Interviewer: Which surface does the binder cover? The target is ribosomal protein uL29 from Nitrososphaerota: MVREVRELREKSVDELRAELDTARIELRNLIIKLSMAGQGENTASIRNLKRRIARISTILKEKELEKK

The starting binder is a nanobody: EVQLLESGGGLVQPGGSLRLSCAASGRTSSILNMGWFRQAPGKGREFVATIAWFAGTAYYGDSVKGRFTISRDNSKNTAYLQMNSLRAEDTAVYYCAASKNYYRGSSSESDYDYWGQGTQVTVSS

The two are predicted to dock like this:
């Protein structure tokens, strides 16, 4: 497993929800800021952040199934 | 491309306070995290704190939690570290760091792309 996924799996459901909220805010604002610049700079940053959001969402679903 | 300049270091008595600043300049448009590491003589760099640039969510190392507060001012491209209840163990060179990739609460040096020159903090009894 990648270091990032291992670290995320160690977090509580509440911590993961806070991380997801933070990541979504970062993504929204990064997109707005870069679109105002009129360039495709840092598209890797956008892609990486989308990937992180997807990973958090997946791990959250797994943890919620385990609690049942 | 991104330059980080720390300020606010100095000599302080135990129990005292200092406020560090880190101003970012250059191509700062995609900075997603700014944080602080410190290095005491003969030791490796230790994670101190980091803040998510837009959301303002802060994360702290265990040794400083409750005593240090990280903040930022997006309009000035500047992060701040308020250090209270300082101890001799806090003596170190403090380095500002910034990342173009979000790692939320990252305590790993390798997750940071840009580094400042460092500012000395000395807590002397």
């Amino acid at each position: 497993m990648v270091r990032e996924v291992r670290e995320l799996r160690e977090k509580s459901v509440d911590e993961l929800r806070a991380e997801l909220d933070t990541a979504r805010i970062e993504l929204r604002n990064l997109i707005i800021k870069l679109s105002m610049a009129g360039q495709g700079e840092n598209t890797a940053s956008i892609r990486n952040l989308k990937r992180r959001i997807a990973r958090i969402s997946t791990i959250l679903k797994e943890k919620e199934l385990e609690k049942k | 491309e991104v330059q980080l300049l720390e300020s606010g270091g100095g000599l302080v008595q135990p129990g005292g306070s200092l406020r560090l600043s880190c101003a970012a300049s250059g191509r700062t448009s995609s900075i997603l995290n700014m944080g602080w590491f410190r290095q005491a003589p003969g030791k490796g760099r230790e994670f101190v704190a980091t803040i998510a640039w837009f959301a303002g969510t802060a994360y702290y190392g265990d040794s400083v939690k409750g005593r240090f507060t990280i903040s930022r001012d997006n309009s000035k491209n500047t992060a701040y570290l308020q250090m209270n209840s300082l101890r001799a163990e806090d003596t170190a060179v403090y380095y500002c760091a910034a990342s173009k990739n979000y790692y939320r609460g990252s305590s790993s040096e390798s997750d940071y792309d840009y580094w400042g020159q460092g500012t000395q903090v000395t807590v002397s009894s």

Designer: A mostly helical face, with target L30 and L49 among polar and charged residues. Binder CDR2 lies along target T22 to K33, while CDR3 reaches target E19, S45 and R52. Numbering is sequential along each chain. All structures and binding effects here come from a prediction model, not from laboratory tests.

Interviewer: Call the best design so far the template. Binder T28 in CDR1 grazes target K33, and R104 in CDR3 forms a salt bridge with target E19 near K11. Is T28I with R104G likely to strengthen binding?

Designer: Yes, likely, and this becomes the template. I28 still grazes K33, and G104 only brushes target E19 and R52. Removing a positive charge near K11 may outweigh losing the salt bridge, though the mutations come together.

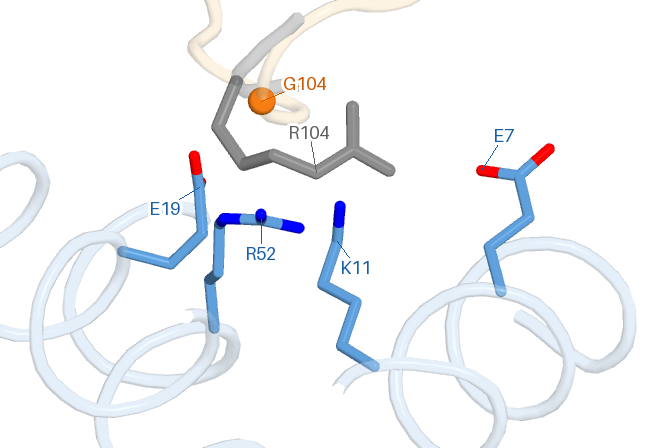
R104G beside target K11, E19 and R52, with the old side chain gray, the new one orange and target residues blue. Here and below, any dashes link polar atoms that lie close in one sampled model; the description keeps to bonds found in a majority of the models.

Interviewer: Binder N101 hydrogen-bonds to target N48, and G104 makes little contact. Are N101I and G104N worth it?

Designer: Probably not; binding is predicted to fall. N104 hydrogen-bonds to target E19, but isoleucine cannot keep the bond to N48, and binder S30 loses target N42. Either mutation could be responsible.

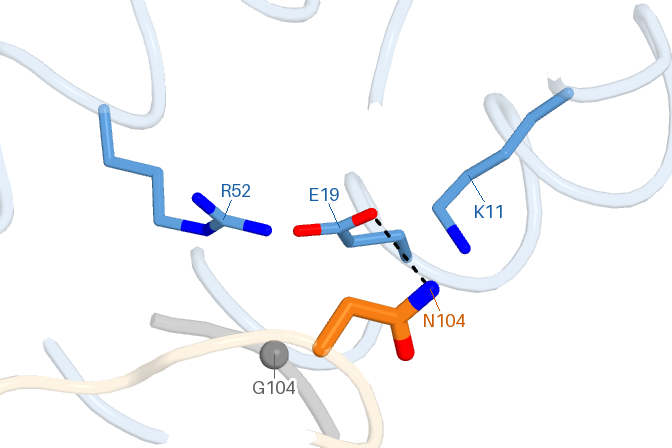
G104N with target K11, E19 and R52.

Interviewer: In CDR2, A55 rests on target T22 and I25, its backbone bonded to E26. What affinity change is expected for A55Q?

Designer: A large decrease. No reliable pose emerges, so I can only infer that glutamine is too long to fit against the helix.

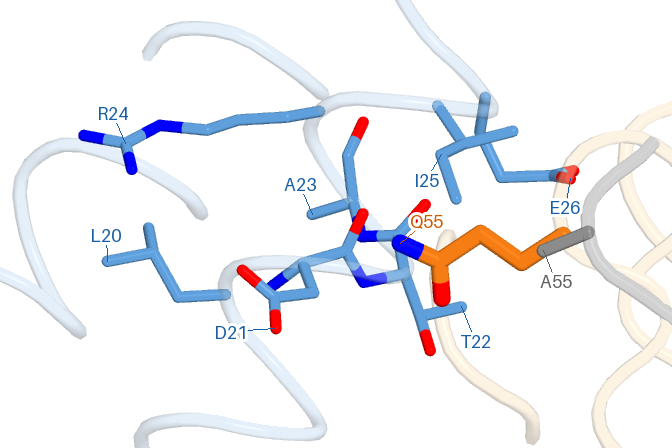
A55Q overlaid on the template's pose, near target T22, I25 and E26.

Interviewer: What happens when G104, just brushing target E19 and R52, becomes phenylalanine?

Designer: Binding probably stays level, so we keep glycine. F104 packs against target T22, A23, E26 and L49, but binder S30 and Y59 lose hydrogen bonds. Gains and losses may cancel.

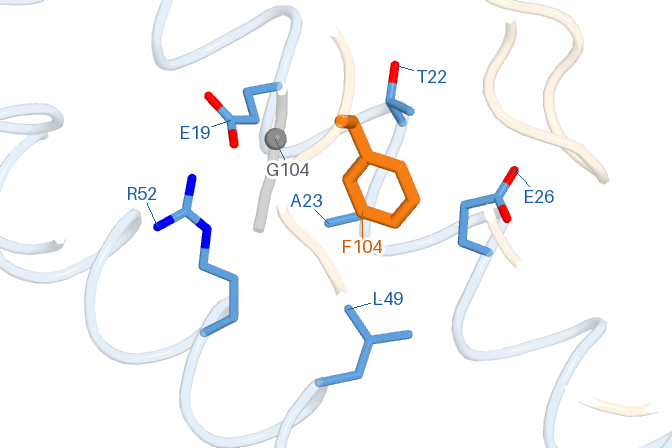
G104F among target T22, A23, E26 and L49.

Interviewer: Binder S29 grazes target L30, K33 and L34, Y59 bonds to target E19, and S108 grazes target R3. Do S29T, Y59H and S108G improve on the template?

Designer: No, they are predicted to be on par, and the template stays. T29 packs against target K33 and bonds to Q39, H59 keeps the E19 bond, and G108 has no steady contact. These small changes may offset one another.

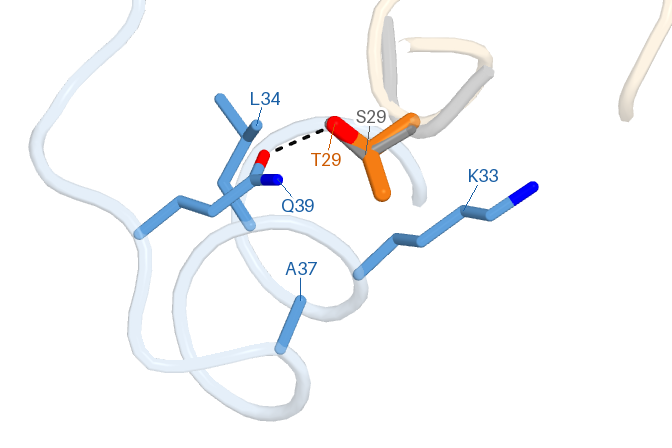
S29T near target K33 and Q39.

Interviewer: Binder T57 hydrogen-bonds to target T22, K100's backbone bonds to target S45, and S108 grazes target R3. Are T57I, K100R and S108T likely to strengthen binding?

Designer: Yes, likely, and all three carry forward. I57 trades its hydrogen bond for packing on T22, R100 keeps the backbone bond, and T108 lies against R3. Closer packing may help, but no single mutation can take the credit.

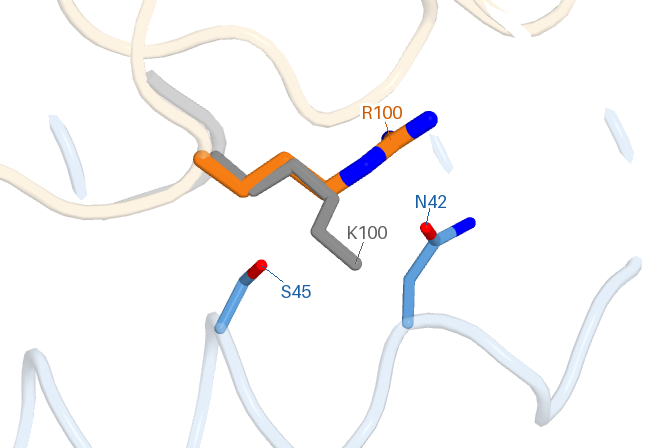
K100R beside target N42 and S45.

Interviewer: Y103 in CDR3 lightly touches target E4 and R52. Is Y103I worth it?

Designer: Probably, yes. A gain in binding is predicted, making this the template. I103 merely grazes R52, so the contacts don't explain it.

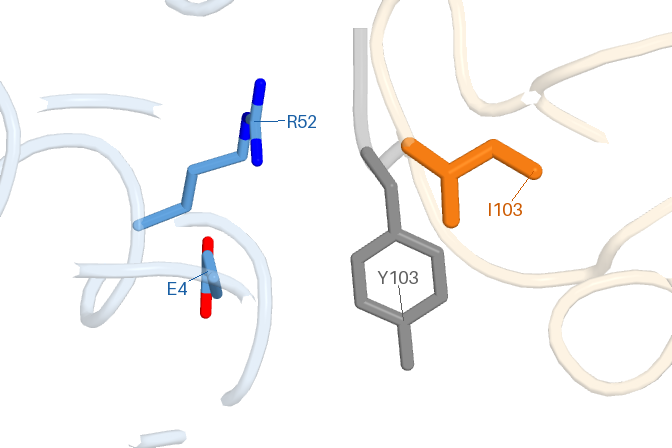
Y103I with target E4 and R52.

Interviewer: Binder F54 covers target E26, N29, L30 and K33. Binder R100 now pairs with target E41 as well as bonding to S45. What affinity change is expected for F54L with R100I?

Designer: A large decrease. L54 misses K33, I100 loses both the salt bridge and the S45 bond, and binder A52 and W53 lose target E26. Reduced coverage and lost charge pairing could both contribute.

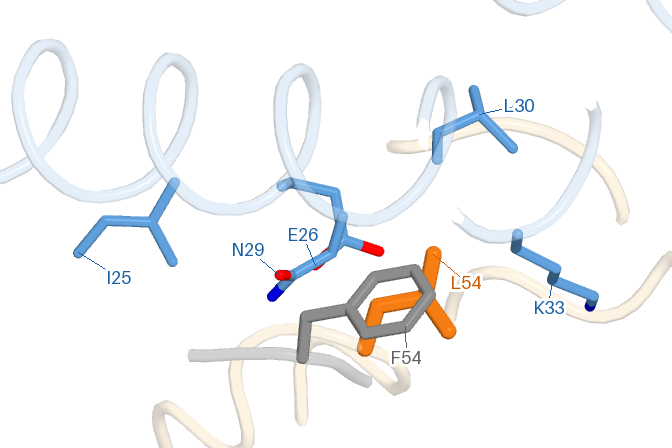
F54L against target E26, N29, L30 and K33.

Interviewer: Binder L32 in CDR1 sits on target L30, and I57 on target T22. What happens with L32I and I57T?

Designer: Binding probably deteriorates sharply. Yet I32 touches target E26 and L30, and T57 regains its hydrogen bond. The contacts offer no clear reason, though isoleucine's branching near the backbone might fit poorly at 32.

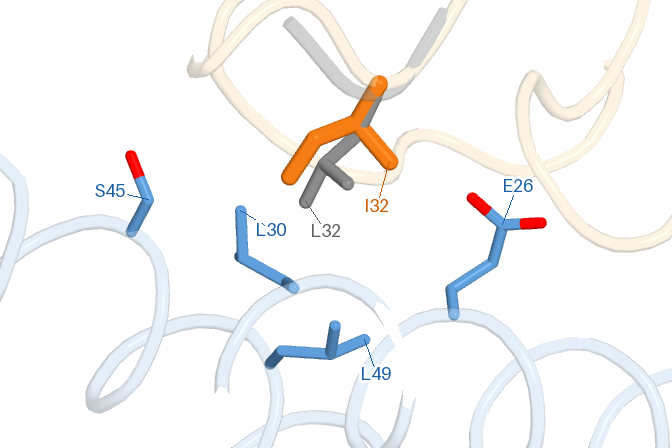
L32I near target E26 and L30.

Interviewer: Binder S29 skims target L30, K33, L34 and E41. Is S29H an improvement?

Designer: No, it is predicted to be on par, and serine stays. H29 settles against target A37, probably too peripheral a contact to matter.

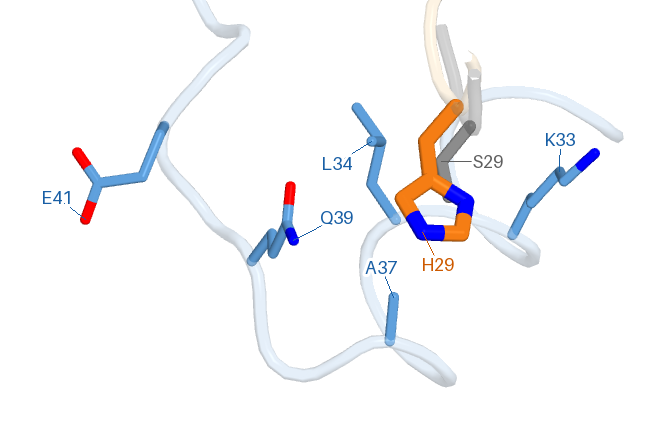
S29H near target K33, L34 and A37.

Interviewer: Back to binder L32, on target L30. Is L32F likely to strengthen binding?

Designer: No, it probably weakens it greatly. The model cannot place this variant with confidence. Together with the isoleucine variant, that suggests the site needs leucine's particular shape.

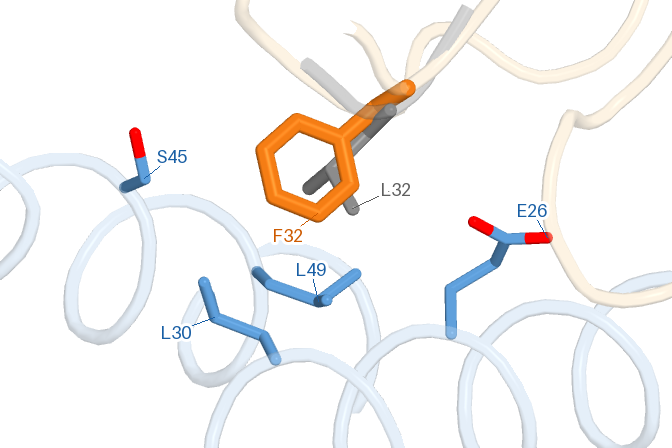
L32F with target E26, L30 and L49.

Interviewer: Binder S30 grazes target L30, E41 and S45, F54 spans target E26 to K33, and S106 grazes target R3. Are S30Y, F54I and S106E worth it?

Designer: Probably not; binding is predicted to fall steeply, with no trustworthy pose. Losing the ring at 54 is one suspect, but the three mutations can't be separated.

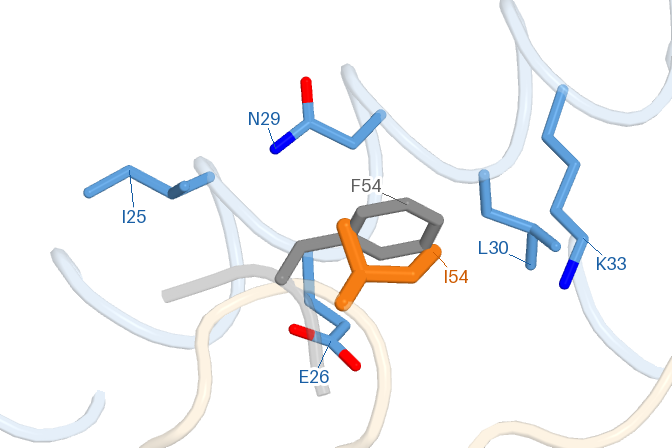
F54I beside target E26, N29, L30 and K33.

Interviewer: With binder F54 on that same patch and G104 brushing target E19 and R52, what change is expected from F54L plus G104L?

Designer: A large decrease, again without a reliable pose. Every variant replacing F54 fares badly, which suggests its broad ring matters, although each carries other mutations.

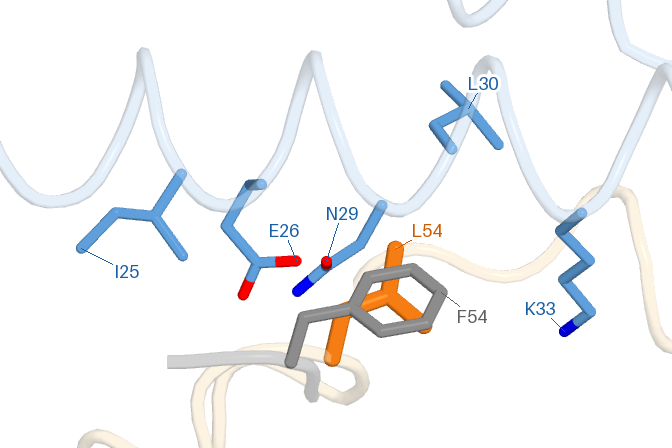
F54L near target I25, E26, N29, L30 and K33.

Interviewer: Binder I103 only grazes target R52. What happens with I103W?

Designer: Binding probably deteriorates. W103 leans on target E4, and binder Y102 swaps its packing on R52 for a backbone hydrogen bond. Since tyrosine also trails isoleucine here, a large ring may unsettle the loop.

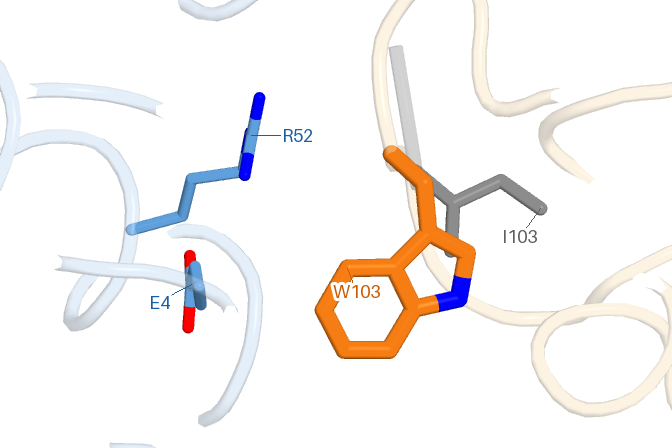
I103W with target E4 and R52.

Interviewer: Binder S30 and G104 touch the target lightly, while T108 packs against and bonds to target R3. Do S30G, G104P and T108V improve on the template?

Designer: No, they are a big predicted step backward. G30's backbone bonds to target S45 and P104 meets target R52, but valine lacks the hydroxyl for R3. Binder A52 and W53 lose target E26, and Y59 its bond to E19. Altered loop shapes could be responsible.

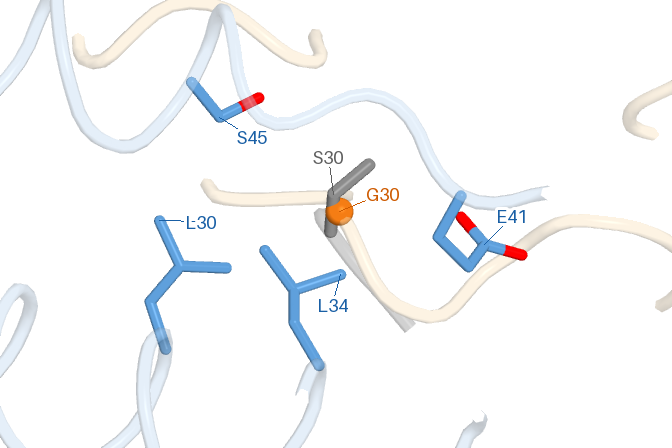
S30G near target L30, E41 and S45.

Interviewer: Binder G104 sits lightly by target E19 and R52. Is restoring arginine, G104R, likely to strengthen binding?

Designer: No, it probably weakens it greatly, and the pose is uncertain. This isolates the position and supports glycine's part in the first gain. Phenylalanine was tolerated in an earlier template, so positive charge near target K11 and R52 is a likelier problem than size alone.

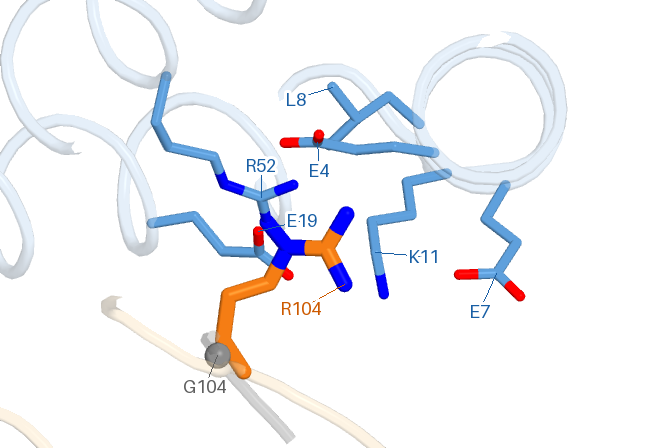
G104R among target K11, E19 and R52.

Interviewer: Binder Y102 hydrogen-bonds to target E19 and packs against T22, A23, E26, L49 and R52. Is Y102L worth it?

Designer: Probably not; a steep fall is predicted. L102 touches the same patch but cannot bond to E19, and binder A52 and W53 lose target E26. Tyrosine's ring and hydroxyl may keep both loops seated.

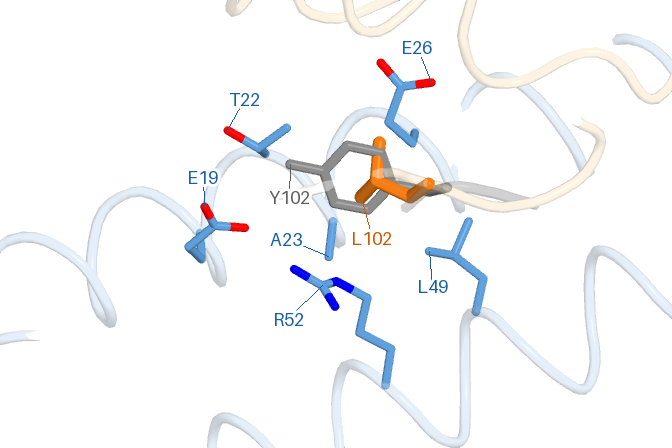
Y102L with target E19, T22, E26, L49 and R52.

Interviewer: A52 in CDR2 lies against target E26. What affinity change is expected for A52Q?

Designer: A large decrease. Q52 only grazes target T22 and E26, while binder W53, A55 and I57 all lose contacts. The longer side chain probably pries CDR2 off the helix.

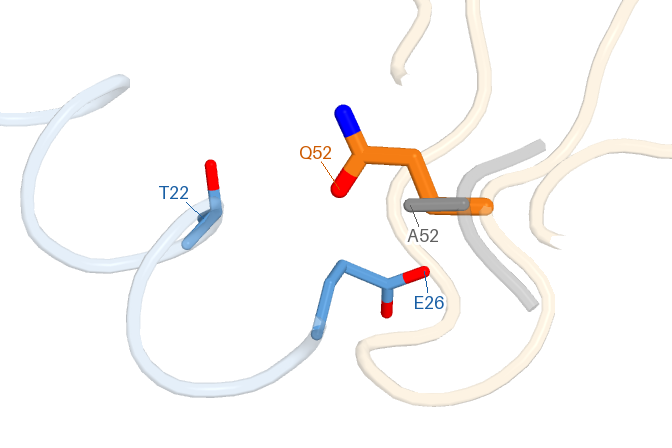
A52Q beside target T22 and E26.

Interviewer: Which design comes out best?

Designer: The one carrying T28I, T57I, K100R, Y103I, R104G and S108T. It has a confidently modelled interface and is predicted to bind far better than the start: EVQLLESGGGLVQPGGSLRLSCAASGRISSILNMGWFRQAPGKGREFVATIAWFAGIAYYGDSVKGRFTISRDNSKNTAYLQMNSLRAEDTAVYYCAASRNYIGGSSTESDYDYWGQGTQVTVSS

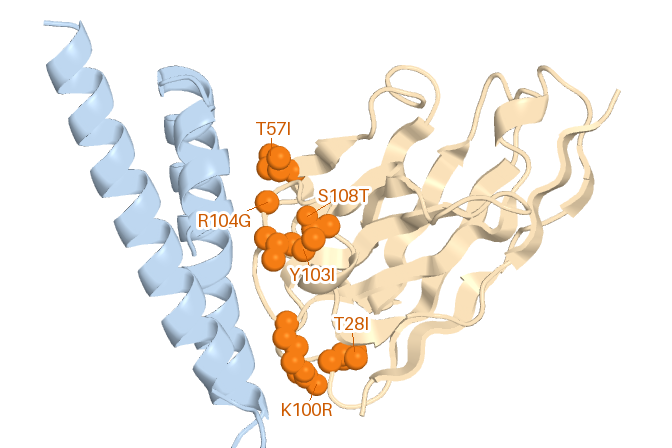
The final complex, target pale blue and binder pale orange, with side chains that differ from the start as orange spheres.

Interviewer: So what does this target want from a binder?

Designer: The predictions favor a close fit around target E26. That means small alanines at binder 52 and 55, letting the CDR2 backbone hydrogen-bond to it. They favor tyrosine at 102, leucine at 32 against target L30 and, less certainly, phenylalanine at 54.

Around that core, the best design pairs binder R100 with target E41, N101 with target N48, I57 with target T22, Y59 with target E19, and T108 and D111 with target R3, though none is tested alone. Binder position 29 appears tolerant. The predictions argue against long side chains at 52 and 55, large rings at 32 and 103, and arginine at 104, where glycine suffices.